The site on this bacterial SMI1/KNR4 family protein poses a mixed chemical problem. Its helices and loops set leucine, isoleucine and methionine side chains among charged groups, small polar residues and exposed backbone. A minibinder has to cover the nonpolar surface while leaving each polar group either a partner or access to water.

Target sequence: MKPTNIESLKEILLRLKIRPDFYSLHGGLPNEAYCVDSSGDSWYVYYSERGQKTGLTKFESESKACTYFLNLITSDSIVMSNLE

Starting binder sequence: QNVENLSDYSSEELLEILREAAKYGPKAAHRAFIAALSIAEEREDEELAEELLDLFYSLMKKFNQ

Predicted complex (target, then binder):
Amino acid sequence: MKPTNIESLKEILLRLKIRPDFYSLHGGLPNEAYCVDSSGDSWYVYYSERGQKTGLTKFESESKACTYFLNLITSDSIVMSNLE
Amino acid sequence: QNVENLSDYSSEELLEILREAAKYGPKAAHRAFIAALSIAEEREDEELAEELLDLFYSLMKKFNQ
Repeated sequence: MKPTNIESLKEILLRLKIRPDFYSLHGGLPNEAYCVDSSGDSWYVYYSERGQKTGLTKFESESKACTYFLNLITSDSIVMSNLE
Repeated sequence: QNVENLSDYSSEELLEILREAAKYGPKAAHRAFIAALSIAEEREDEELAEELLDLFYSLMKKFNQ
């Protein structure tokens, strides 16, 4: 199982039991969450806080964005210390 | 190819590398997890990927005790 697309990424996040309030796989500006979003032919990864996108990174492929997202969220000690 | 020559290890050896890295803390475990998962993806080895996910979860829970 690898995060080549949003569906596979969701399955991985659920298997790792990462709290859903730590992320959004449909973009937006949720409070204190890691986000992945698509717009046009591009994919974006960022941290959403206080109505702003922090660390906004653009990818040309879904697979690269999802791989980057997994590495990013699993590197966060607050996220990983609060697994369900 | 890979920085730590992990592509030459068997599935069981990759799992053991993750277990050993965890003895040095969660950051070392995370680095080993990401590297081993990348190898599983390259091999298209779904079973190894699932085993790495389960092991990493259990190690993180252990750190949180």

All structures and outcomes here are computed, and none has been confirmed by experiment.

The starting binder faces the target with helices 2 and 3. Helix 2 meets target K2, N71, T74 and S75, while helix 3 runs from target M1, across I12, R15, L16 and K17, to the stretch between M80 and E84. Each mutant is made from and compared with the template, the best design so far, which is initially the starting binder.

## Mutant 1: D54I

Model output for D54I points to severely impaired binding to the target. In the template, D54 on helix 3 forms a salt bridge with target R15. Isoleucine offers that arginine neither a negative charge nor a hydrogen bond acceptor, and the mutant cannot be placed reliably on the target. The lost charge pair is the likely cause, and D54 stays.

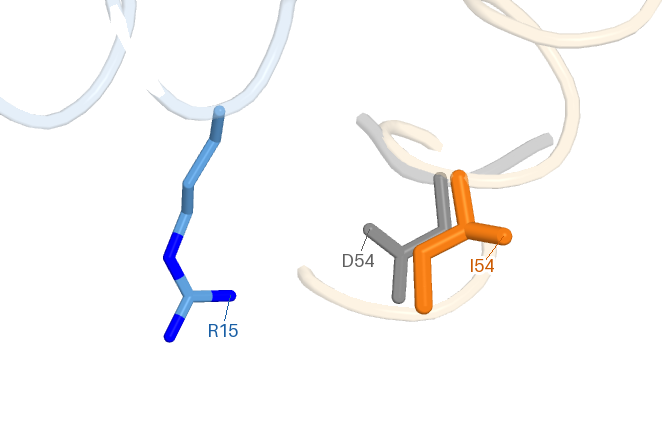
D54I beside target R15, with the old side chain in gray, the new one in orange and the target residue in blue. Each close-up shows one of several predicted models, with close polar atoms joined by dashes; the text goes by what most predictions agree on, which may be fewer bonds.

## Mutant 2: E46K

Introduced into the binder, E46K gives a predicted affinity that is essentially conserved. E46, on helix 3, rests against target M1 and hydrogen bonds to its backbone. Lysine only grazes M1, but binder E41 picks up a contact with that residue. Either the E46 interaction contributes little or the new contact makes up for it. The template keeps E46.

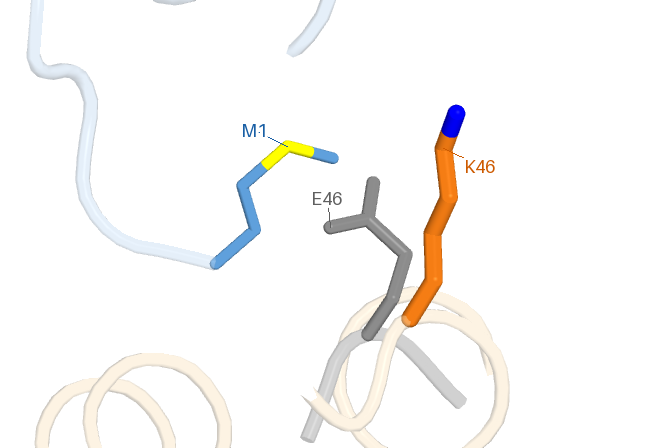
E46K beside target M1.

## Mutant 3: Y57F

In terms of binding the target, Y57F is predicted to make the binder far inferior to the template. Y57, on helix 3, lies against target L16, K17 and L83 and hydrogen bonds to the backbone of E84. Phenylalanine keeps the ring and lacks only the hydroxyl, yet no dependable binding arrangement emerges. This suggests that the hydrogen bond is important for fixing the ring in place. Y57 is retained.

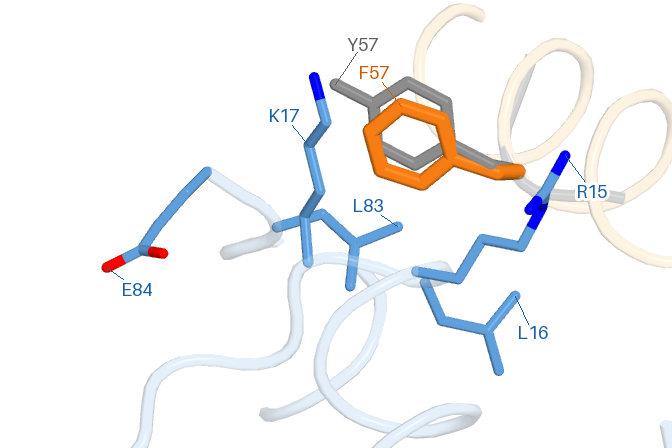
Y57F laid onto the template's pose, with target R15, L16, K17, L83 and E84.

## Mutant 4: L53W

The modelled result for L53W is greatly impaired binding. L53 sits in the middle of the helix 3 contact face, against target I12, R15 and L16. With tryptophan there, the binder's position becomes uncertain. The indole is probably too bulky to fit while the neighbouring side chains reach their partners, and the replacement is dropped.

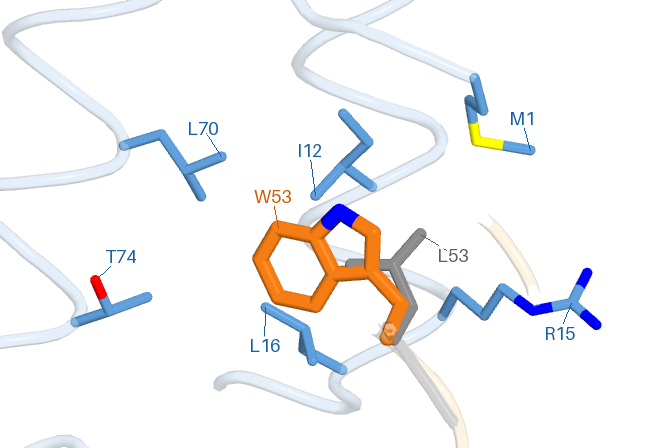
L53W laid onto the template's pose, with target M1, I12, R15, L16, L70 and T74.

## Mutant 5: I34V+E46H

Introduced together, I34V+E46H give a predicted affinity that is badly compromised. On helix 2, V34 still touches target N71 as isoleucine does. H46 gives up the backbone hydrogen bond to target M1 and only brushes that residue. These contacts do not explain so large a drop, since E46K loses the same bond at no evident cost. The smaller side chain at 34 may matter, but the two effects cannot be separated. Neither replacement is kept.

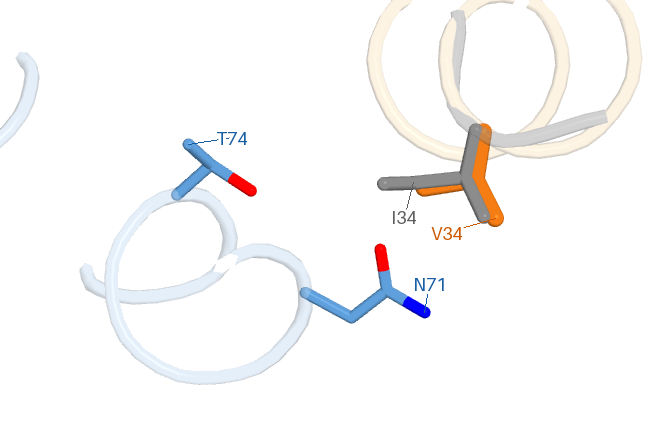
I34V beside target N71 and T74.

## Mutant 6: H30L+E46L

For binding the target, H30L+E46L is expected to leave the binder far inferior to the template. H30, on helix 2, hydrogen bonds to target T74 and the backbone of N71, and lies against T74 and S75. A leucine side chain can form neither these hydrogen bonds nor the one from E46 to target M1, and the mutant has no trustworthy placement. Leaving polar target groups without partners is a plausible cause, though each replacement's share is unknown. The template stands.

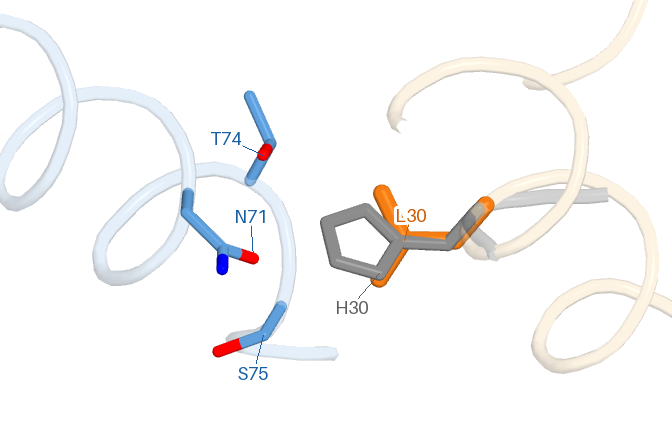
H30L laid onto the template's pose, with target N71, T74 and S75.

## Mutant 7: K61E

Model output for K61E shows sharply impaired binding. K61, late in helix 3, makes only glancing contact with target L83 and E84, so its contacts hardly explain why the mutant has no well-defined position. One possibility is electrostatic: E84 ends the target chain shown, and a glutamate nearby would turn attraction to its negative charge into repulsion. K61 stays.

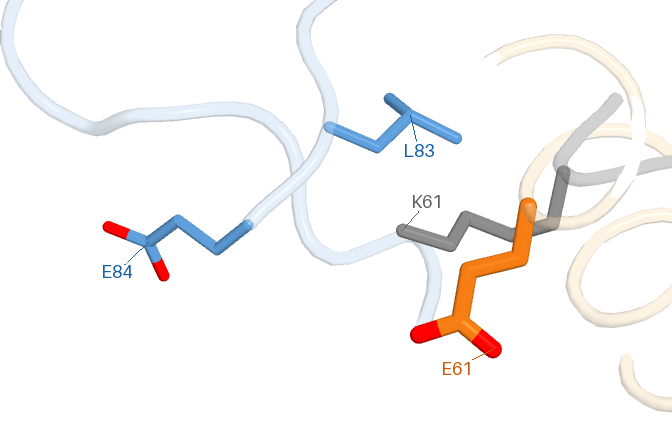
K61E beside target L83 and E84.

## Mutant 8: L53V

Introduced into the binder, L53V gives a predicted affinity that is improved. Valine keeps the contacts with target R15 and L16 and loses the one with I12, while binder E50 gains a contact with target M1. Together with the tryptophan result, this suggests that space is tight here and that a compact nonpolar side chain lets helix 3 settle more comfortably. The L53V mutant becomes the template.

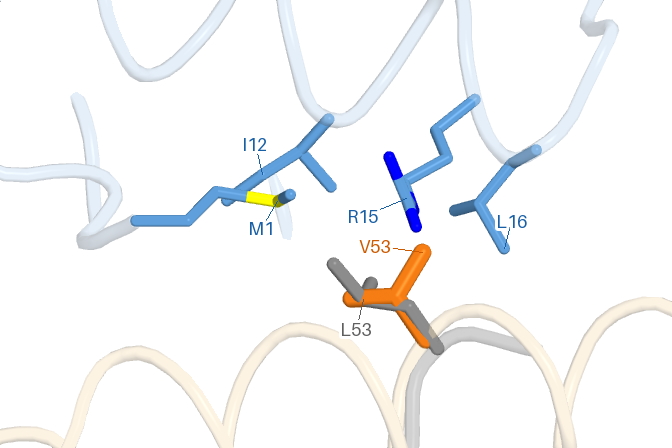
L53V beside target M1, I12, R15 and L16.

## Mutant 9: H30Q+I34M

In terms of binding the target, H30Q+I34M is predicted to make the binder superior to the template. Q30 preserves the histidine's contacts and adds hydrogen bonds to target S75 and the side chain of N71. M34 keeps the contact with N71 and also reaches target L70. On helix 3, binder F56 gains a contact with target L16.

Glutamine's flexible amide can both donate and accept hydrogen bonds, which suits a cluster of asparagine, threonine and serine. Methionine is longer than isoleucine and unbranched, so it can extend to more distant nonpolar surface. Either or both may account for the gain, and both join L53V in the template.

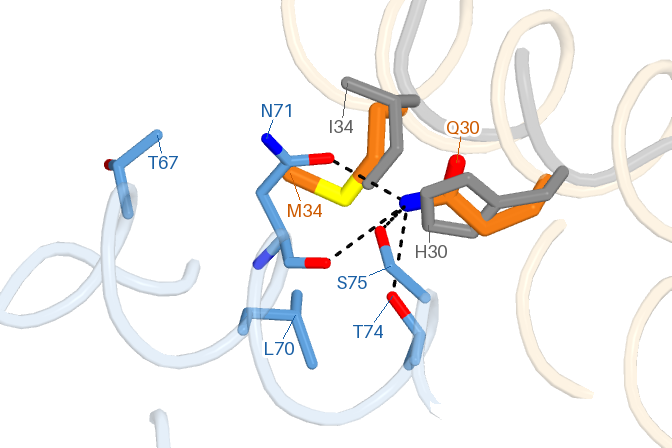
H30Q+I34M beside target T67, L70, N71, T74 and S75.

## Mutant 10: Y24E+E46D

The computed result for Y24E+E46D is largely unaltered binding. Position 24, on helix 1, has no lasting contact with the target as either residue. D46 is shorter than glutamate but still hydrogen bonds to the backbone of target M1, so the interface apparently changes little. Neither replacement is carried forward.

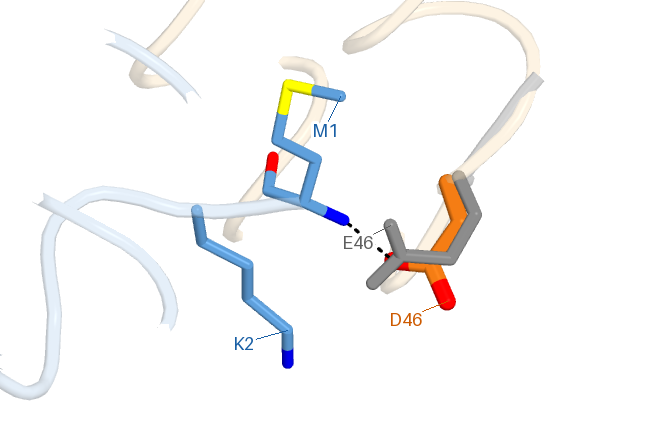
E46D beside target M1 and K2.

## Mutant 11: I39V+E41V

Introduced into helix 2, I39V+E41V give a modelled affinity that is roughly conserved. Position 39 does not engage the target before or after. E41 touches target K2 and T4, whereas valine reaches only K2. Binder A49 also loses its contact with target M1, and binder E50 its contact with target R15. These contacts seem to contribute little, and the template is unchanged.

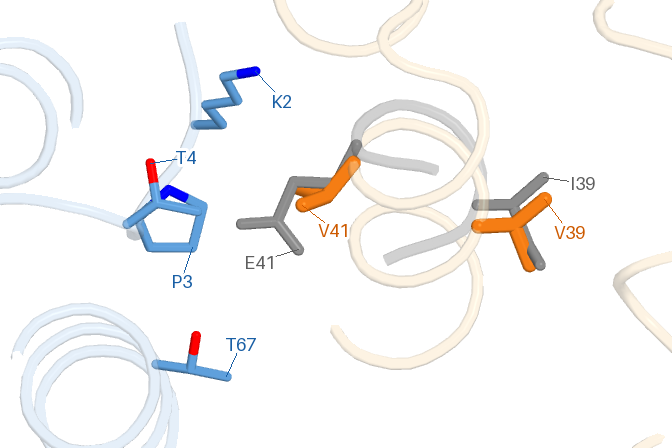
I39V+E41V with target K2, P3, T4 and T67.

## Mutant 12: Q30R+E44K

For binding the target, Q30R+E44K is expected to make the binder inferior to the template. R30 still hydrogen bonds to target N71 and rests on T74 and S75, but it loses glutamine's hydrogen bonds to those hydroxyl-bearing residues. Binder F56 also parts from T74. In the loop before helix 3, E44 only skims target K2, and K44 has no persistent contact.

A poorer fit of arginine to the polar cluster is the most visible explanation. Added positive charge near K2 could also contribute, and the pair does not distinguish the two. Both replacements are set aside.

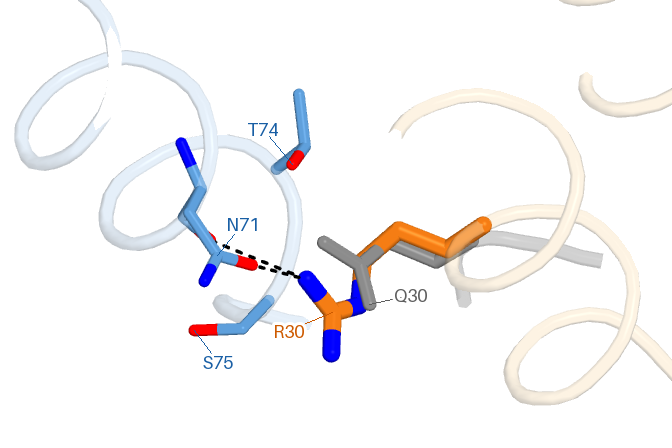
Q30R beside target N71, T74 and S75.

## Mutant 13: K62S

Model output for K62S indicates practically unaltered binding. Although it follows K61 on helix 3, position 62 has no sustained target contact as lysine or serine. Consecutive residues in a helix point in different directions, which probably explains why this lysine is dispensable. The template keeps K62.

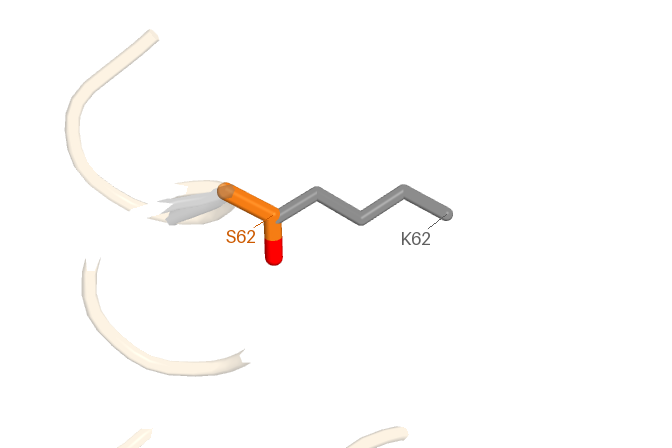
K62S, with no target residue close enough to be drawn.

## Mutant 14: E12D

Introduced into the binder, E12D leaves the predicted affinity about where it is. Binder position 12 lies on helix 1, away from the target with either side chain. Shortening the acid preserves its charge, so there is little for the target to sense. The replacement is not adopted.

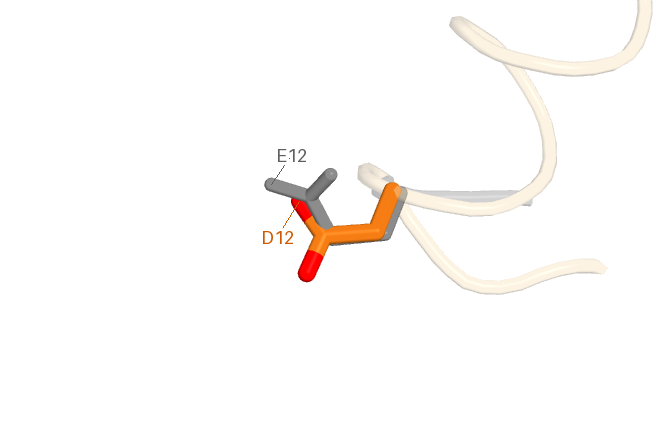
E12D, with no target residue near enough to appear.

## Mutant 15: S38Q

In terms of binding the target, S38Q is predicted to put the binder on par with the template. S38, on helix 2, makes no regular contact with the target, and the longer glutamine just reaches target T67. So light a touch seems to add nothing appreciable, and S38 remains.

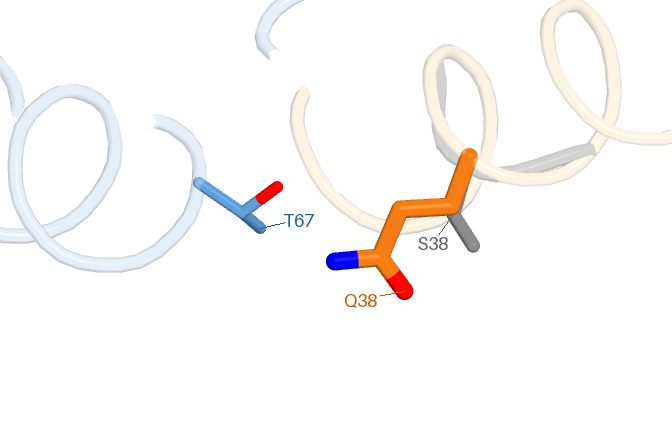
S38Q beside target T67.

## Mutant 16: E41V

The modelled result for E41V alone is essentially unaltered binding. As in mutant 11, valine keeps the contact with target K2 and gives up T4, and binder A49 loses target M1. With I39V absent, the result indicates more directly that position 41 does not need a carboxylate, despite the nearby target lysine. The template keeps E41.

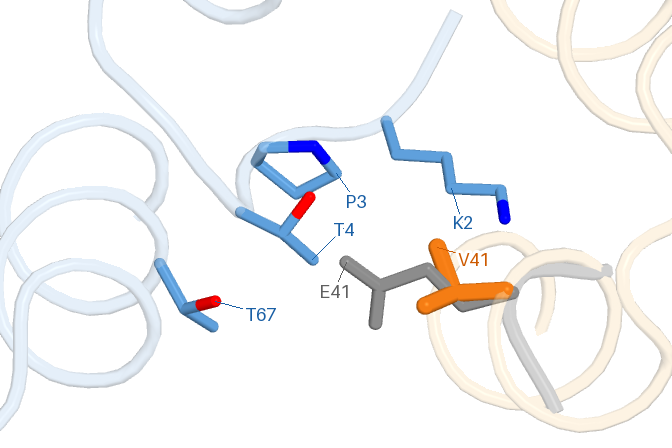
E41V with target K2, P3, T4 and T67.

## The resulting design

The best design overall is mutant 9, which carries H30Q+I34M+L53V. It is predicted to bind far better than the starting binder, and its interface is modelled with confidence.

Final binder sequence: QNVENLSDYSSEELLEILREAAKYGPKAAQRAFMAALSIAEEREDEELAEELVDLFYSLMKKFNQ

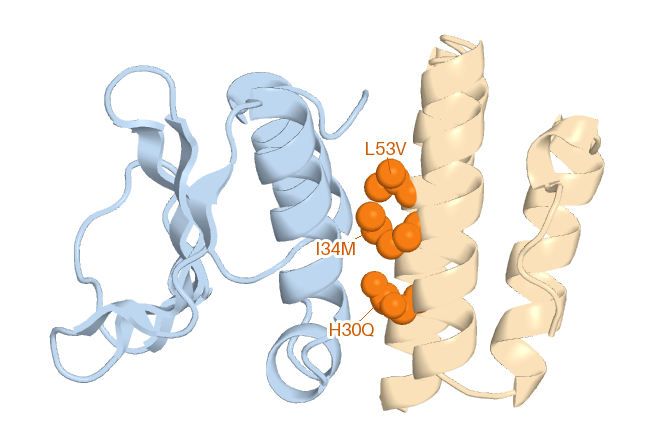
The whole final complex, with the target in pale blue, the binder in pale orange and the side chains that differ from the start as orange spheres.

## What this target wants

On binder helix 3, the predictions favour an aspartate at 54 to pair with target R15, and a tyrosine at 57 to cover target L16, K17 and L83 while bonding to the E84 backbone. Position 53 does best with a compact nonpolar residue, and in the final complex its valine touches target M1, I12, R15 and L16. Binder F56, M60 and N64 extend the interface around target M80, though no mutant tests them.

On helix 2, the favoured combination is glutamine at 30, hydrogen bonding to target N71, T74 and S75, with methionine at 34 reaching target L70. The evidence supports these two as a pair.

The predictions argue against a nonpolar replacement such as isoleucine at 54, loss of the hydroxyl at 57, a bulky ring at 53 and a negative charge at 61. Leucine or arginine at 30, valine at 34, lysine at 44 and histidine or leucine at 46 deserve caution, although each appears only in a double mutant. Binder positions 12, 24, 38, 39, 41 and 62 accept the replacements tried, and 46 accepts lysine or aspartate, all with little change in predicted binding.